# Designing a minibinder against a Sphingomonadaceae plasmid mobilization protein

Target sequence: MARSPNKSIASSLQTLTVGARMTLDEVEKIDAAARAAHLDRSAYIRRVLKGRAIRFYPMEMLLAEAVALFSTMRISVELGRTEGLADAFDRLDALLDRMCVLSMEEPRP

Starting binder sequence: DSVDEIDLGDLRIRIEESPDGTLIRFTSRNGDGPPWVLTIILDKDGNRAYIDDYSGDDPEDFIAEIPELLKVFMRELREEVA

The predicted pose of the binder on its target:
């Protein structure tokens, strides 16, 4: 329960493993959340424990971002405003490519 | 509150801004069957998106097709600027 502070020479290595007992259902949910964020399990747990907001990068998030950007670009073109449009095309291309790759590489049954 | 609607033929996209965030609704024709409807909500901070509603058998297949459709219309949009 109480654990000695890291006073050993090994403390200069600066890492410790922290464990917790979890149910299978809890682990499955963590793995699903990690997968949605494109993180392995350990990276996901570490980010949550550090208290930072974690952006999920599920397919749904990428789709919403792509649609919003596409809508803005349509309006800019309709208004004849071309400032920043080349950068917007590059961003949208990258979003759509990520979605297409994800769909082909890891389709769920 | 604002509303935008993008008609891509067999796919329609409705975008509604609201105090709770952005609602994006996709409607696609499904041959002779009822149309597929997918609703995604992006929270107002832009940090999370989730499916609010889906009226088809296989949302993963539907979601996977939308990026390719958007690529086609993005190419057309790029040509309008050129």

All structures and binding outcomes described here were predicted by computation, and none was measured.

## 1. R48K/A49L

Binder loop residue R48 lay against target F56, and strand residue A49 against target E60 and M61. Compared with the starting design, R48K/A49L produced equivalent predicted binding and was not kept. K48 met target Y57 instead, while L49 found no lasting partner, suggesting that the original contacts contributed little.

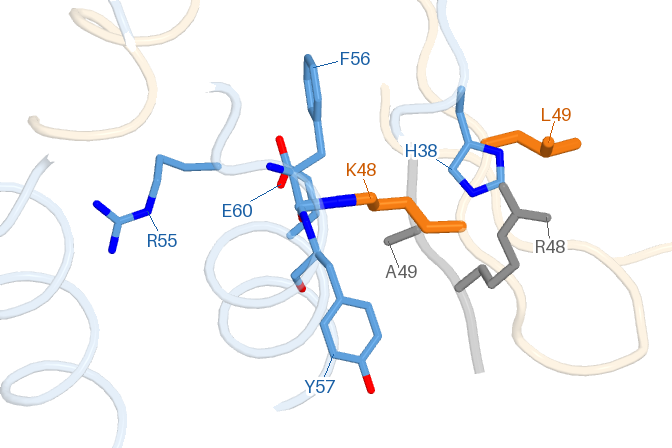
R48K/A49L near target F56, Y57 and E60, with old side chains gray, new ones orange and target residues blue. Only one of the repeated predictions is pictured each time, with dashes for its possible hydrogen bonds; the description keeps to bonds found in a majority of the models.

## 2. I6F/I40L

In the binder's sheet, I6 touched target F70, S71 and R74, and I40 touched target E60 and L63. The models indicated that I6F/I40L strongly favored complex formation, and this mutant became the working design. F6 kept all three partners, L40 retained L63, and binder L8 and L77 gained contact with target F70. The broad phenylalanine ring may have filled the space beside F70 better, although neither substitution was tested alone.

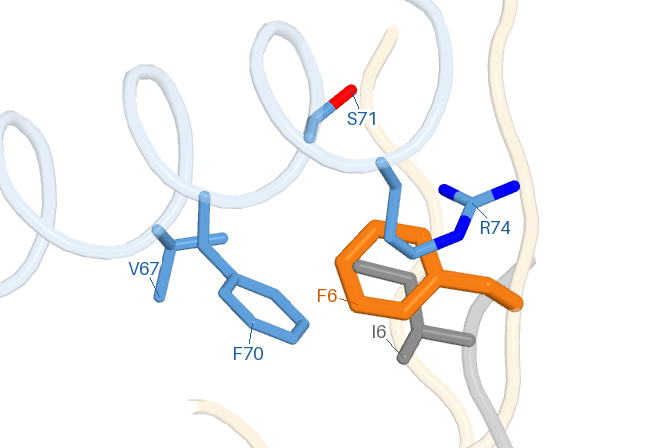
I6F beside target F70, S71 and R74.

## 3. I24R/F73L

Binder strand residue I24 covered target A64 and V67, while helix residue F73 grazed target F70. With I24R/F73L in place, the binder was predicted to fall far short of the working design. L73 contacted F70, but R24 only skimmed target A68, and the binder moved, losing sheet contacts with target M61 and L63. A charged side chain probably suited this nonpolar patch poorly.

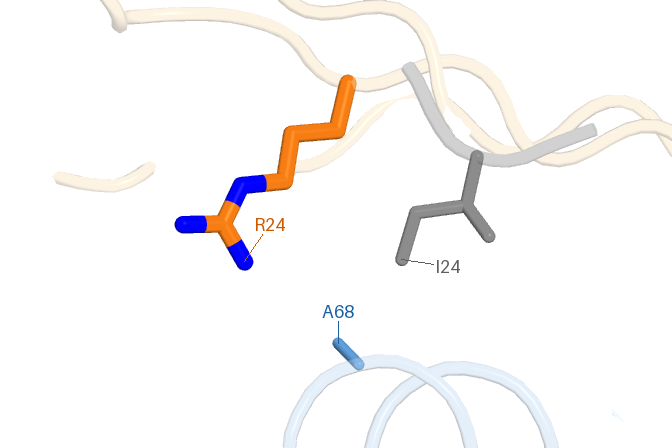
I24R near target A68.

## 4. I66F/L70Y

On the binder's helix, I66 met target L63, and L70 met target F70 and L96. I66F/L70Y produced much looser predicted binding than the working design. No reliable binding arrangement emerged, so contacts could not explain the result. Two aromatic rings may have been too bulky here.

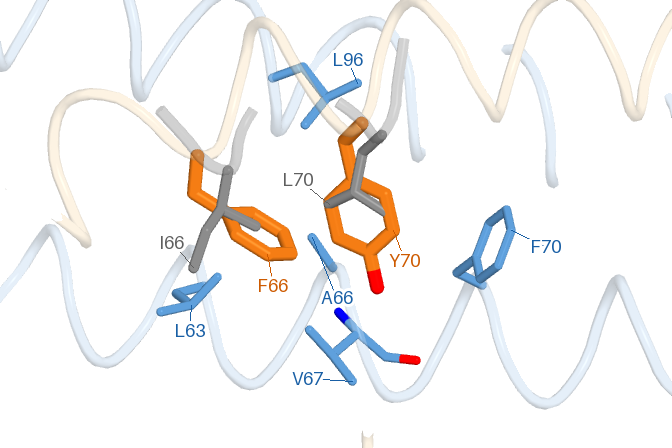
I66F/L70Y with target L63, F70 and L96.

## 5. I51Y/L77F

Binder strand residue I51 touched target E60, and helix residue L77 sat among target F70, M73, R74, V77 and F89. I51Y/L77F was predicted to disfavor complex formation and was dropped. Y51 added a hydrogen bond to target R55 and F77 kept the leucine's partners, but binder L8 and I63 parted from target F70 and M59, respectively. The larger side chains may have disturbed packing elsewhere.

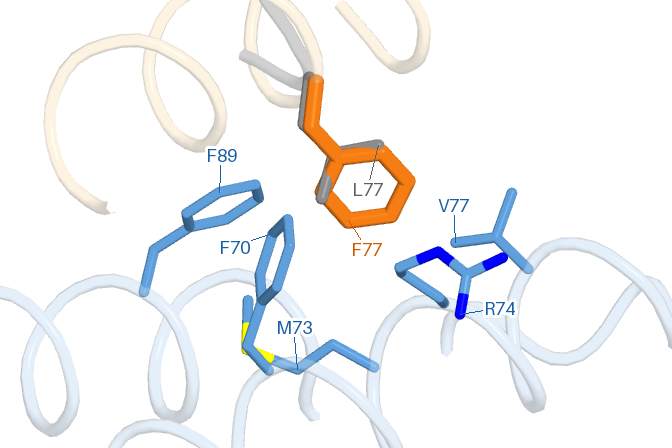
L77F among target F70, M73, R74, V77 and F89.

## 6. I13L/R78E

Binder strand residue I13 contacted target V67, while helix residue R78 lay against target F89 and formed a salt bridge with target D93. With I13L/R78E in place, the modelled binder appeared to match the working design, which was retained. L13 and E78 preserved the nonpolar contacts, but the salt bridge disappeared. That a charge reversal was tolerated suggested this bridge was dispensable.

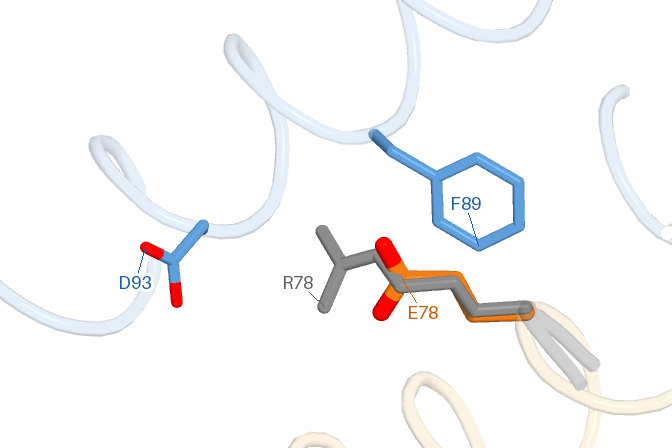
R78E near target F89 and D93.

## 7. I24F/M74K

Binder I24 rested on target A64 and V67, and helix residue M74 on target F89, L92 and D93. I24F/M74K produced tighter predicted binding and became the working design. F24 extended its coverage to target A68, plausibly because small alanines left room for a ring. K74 still touched F89 and L92 and added a salt bridge to D93, as suits a residue with a hydrocarbon stem and a charged tip. Either substitution could have supplied the gain.

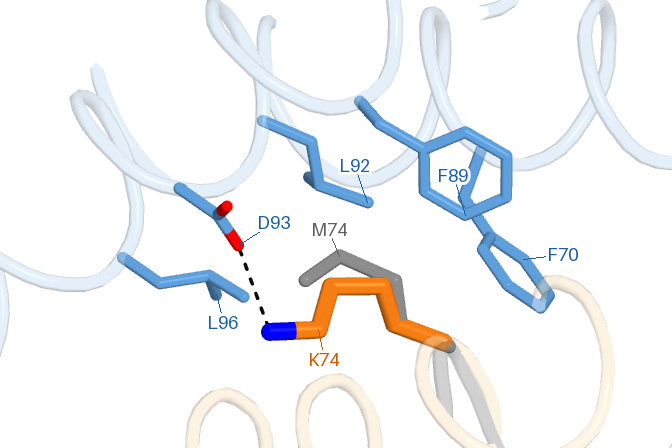
M74K beside target F89, L92 and D93.

## 8. L8I/L70F

Binder strand residue L8 and helix residue L70 both contacted target F70, and L70 also reached target L96. In the prediction, L8I/L70F disfavored complex formation, so it was set aside. Both positions kept their partners, and the new phenylalanine added target V67, while binder I13 lost it. As with the earlier tyrosine, a ring at position 70 may have crowded its neighbors.

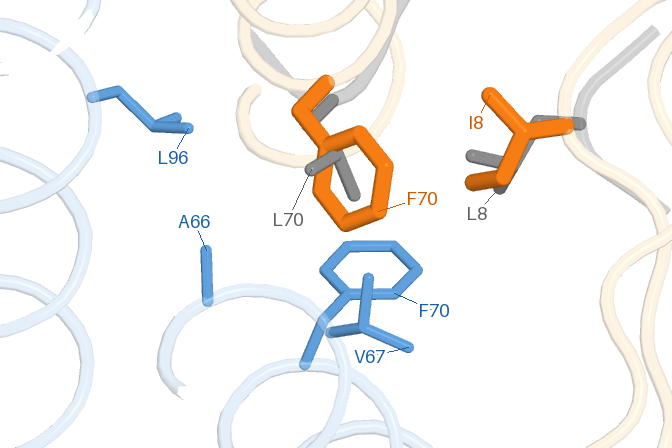
L8I/L70F around target V67, F70 and L96.

## 9. L8I/Y50L

Binder L8 touched target F70, whereas strand residue Y50 had no consistent partner. With L8I/Y50L in place, the binder was expected to underperform the working design. I8 still met F70 and L50 reached target R52 and I54, but binder L40 lost target A64. Both L8I mutants had fared worse, hinting that isoleucine's branching fitted poorly, although each carried a second change.

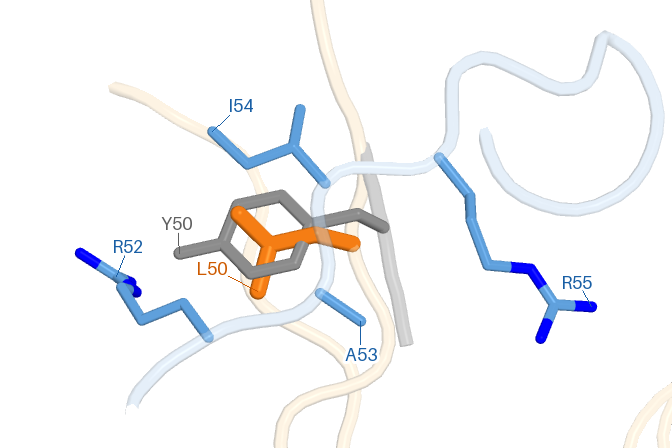
Y50L near target R52 and I54.

## 10. F6Y/I51L

Binder F6 lay against target F70, S71 and R74, and I51 against target E60. Relative to the working design, F6Y/I51L produced far looser computed binding. Y6 hydrogen-bonded to S71 but left F70, and L51 lost its hold on the target. Binder D4 also lost its hydrogen bond to S71 and its salt bridge with R74. The added hydroxyl may have displaced the ring and competed with D4.

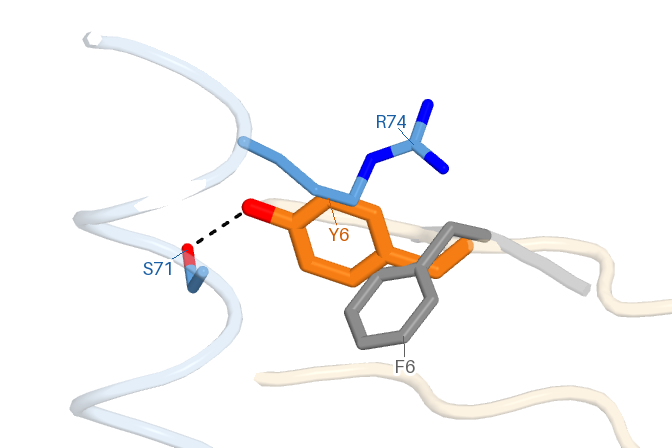
F6Y beside target S71 and R74.

## 11. R78F/E80D

Near the end of the binder's helix, R78 engaged target F89 and D93, and E80 brushed target V77. R78F/E80D likely disfavored complex formation, according to the models, and was not kept. F78 retained F89 without the salt bridge, and D80 made no persistent contact. Because the R78E mutant had tolerated losing that bridge, the ring or the shortened residue 80 seemed a likelier cause.

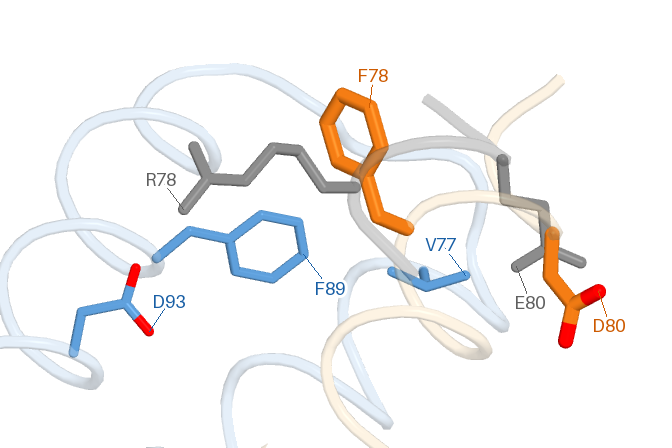
R78F/E80D near target V77, F89 and D93.

## 12. I15V/A49H

In the binder's sheet, I15 contacted target V67, and A49 contacted target E60 and M61. With I15V/A49H in place, the binder was predicted to trail the working design. H49 hydrogen-bonded to the backbone of target R55 and Y57, but V15 only grazed target V67 and S71. The binder settled differently, with I13 losing V67 and L40 losing target L63 and A64. New peripheral bonds apparently could not make up for poorer central packing.

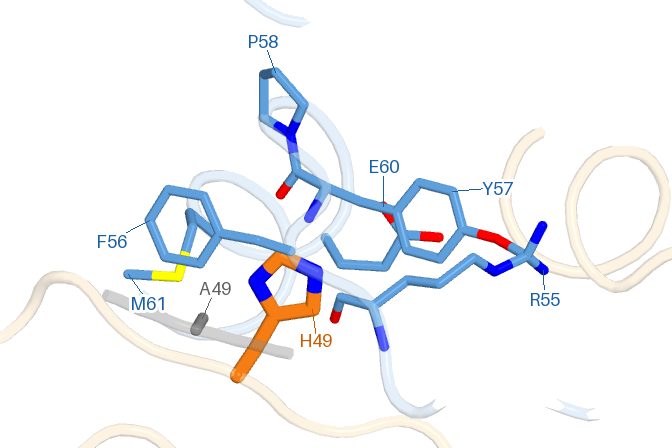
A49H among target R55, F56, Y57, E60 and M61.

## 13. P67V/K71R

On the binder's helix, P67 touched target M99, and K71 touched target L96. P67V/K71R produced tighter predicted binding and became the working design. The valine kept M99, while R71 kept L96, hydrogen-bonded to its backbone and formed a salt bridge with target D97. Arginine's forked tip can serve two partners, and replacing proline may have steadied the helix, but these effects were not separated.

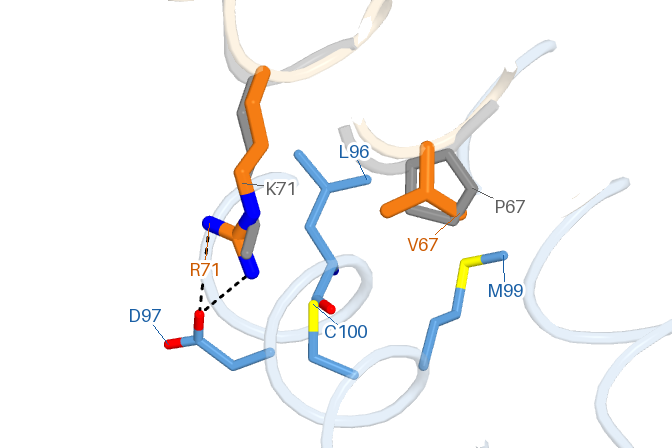
P67V/K71R beside target L96, D97 and M99.

## 14. L42F/N47F

Binder strand residue L42 rested against target M61, which loop residue N47 approached only lightly. L42F/N47F was computed to disfavor complex formation and was discarded. F47 took up the M61 contact while F42 lost it, and the binder changed position, pulling its F26 and L40 off target L63. The extra bulk may have pried the sheet away.

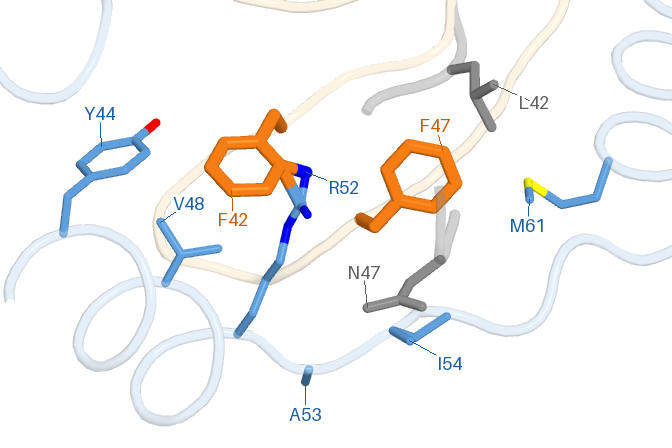
L42F/N47F near target M61.

## 15. F24L/L77P

Binder F24 spanned target A64, V67 and A68, and L77 contacted target M73, R74, V77 and F89. With F24L/L77P in place, the modelled binder appeared to underperform the working design by a wide margin. L24 reached only A64, P77 lost F89, and binder R78 lost its bridge to target D93. Proline probably distorted the helix, and reduced coverage at position 24 may have added to the cost.

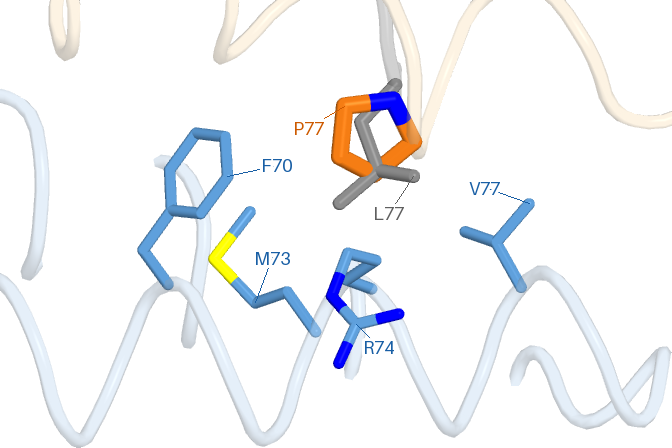
L77P near target M73, R74 and V77.

## 16. F24H/I66L

Binder F24 covered target A64, V67 and A68, while I66 made only glancing contact with target L63. F24H/I66L produced much looser predicted binding than the working design. L66 met L63, but H24 retained only A64, and binder I13, F26 and L40 each lost a partner on the same target helix. Histidine's smaller, polar ring was probably a poor replacement on this nonpolar surface.

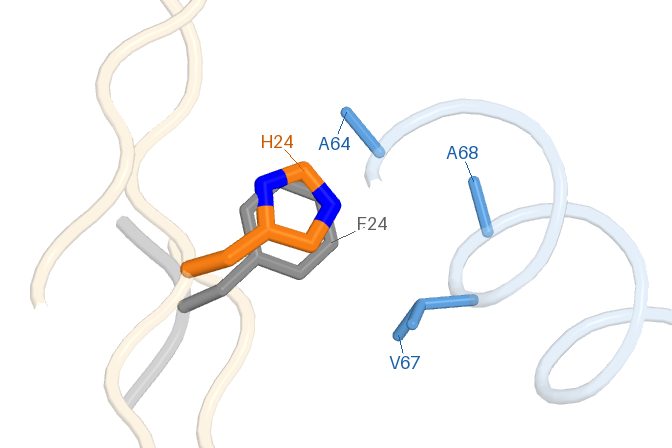
F24H beside target A64, V67 and A68.

## What the predictions favor

The best design was mutant 13, which carried I6F/I24F/I40L/P67V/K71R/M74K. Its interface was modelled with confidence, and it was predicted to bind far better than the starting design.

Final binder sequence: DSVDEFDLGDLRIRIEESPDGTLFRFTSRNGDGPPWVLTLILDKDGNRAYIDDYSGDDPEDFIAEIVELLRVFKRELREEVA

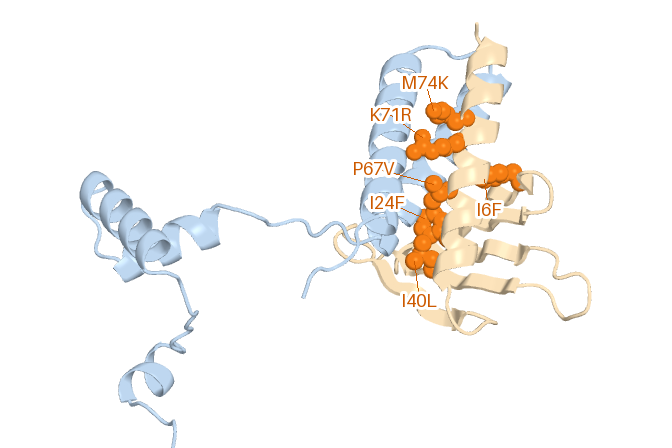
The final complex, with the target pale blue, the binder pale orange and the substituted side chains shown as orange spheres.

The predictions favored close nonpolar coverage of target L63, A64, V67, A68 and F70. On the binder's sheet, this meant phenylalanine at 6, 24 and 26, supported by L8, I13, I15 and L40. On its helix, they favored leucine at 70 and 77, facing target F70 and L96 and the patch around target M73 and F89, respectively.

At the margins, the preferred designs had complementary charges: binder D4 against target R74, and binder R71 and K74 against target D97 and D93. The bridge from binder R78 appeared less important.

The predictions argued against polar or charged groups at binder positions 6 and 24, added rings at 42, 70 and 77, and proline at 77. Since substitutions were always paired, these individual preferences remained inferences. More generally, new contacts at the edge did not improve predicted binding when central packing was lost.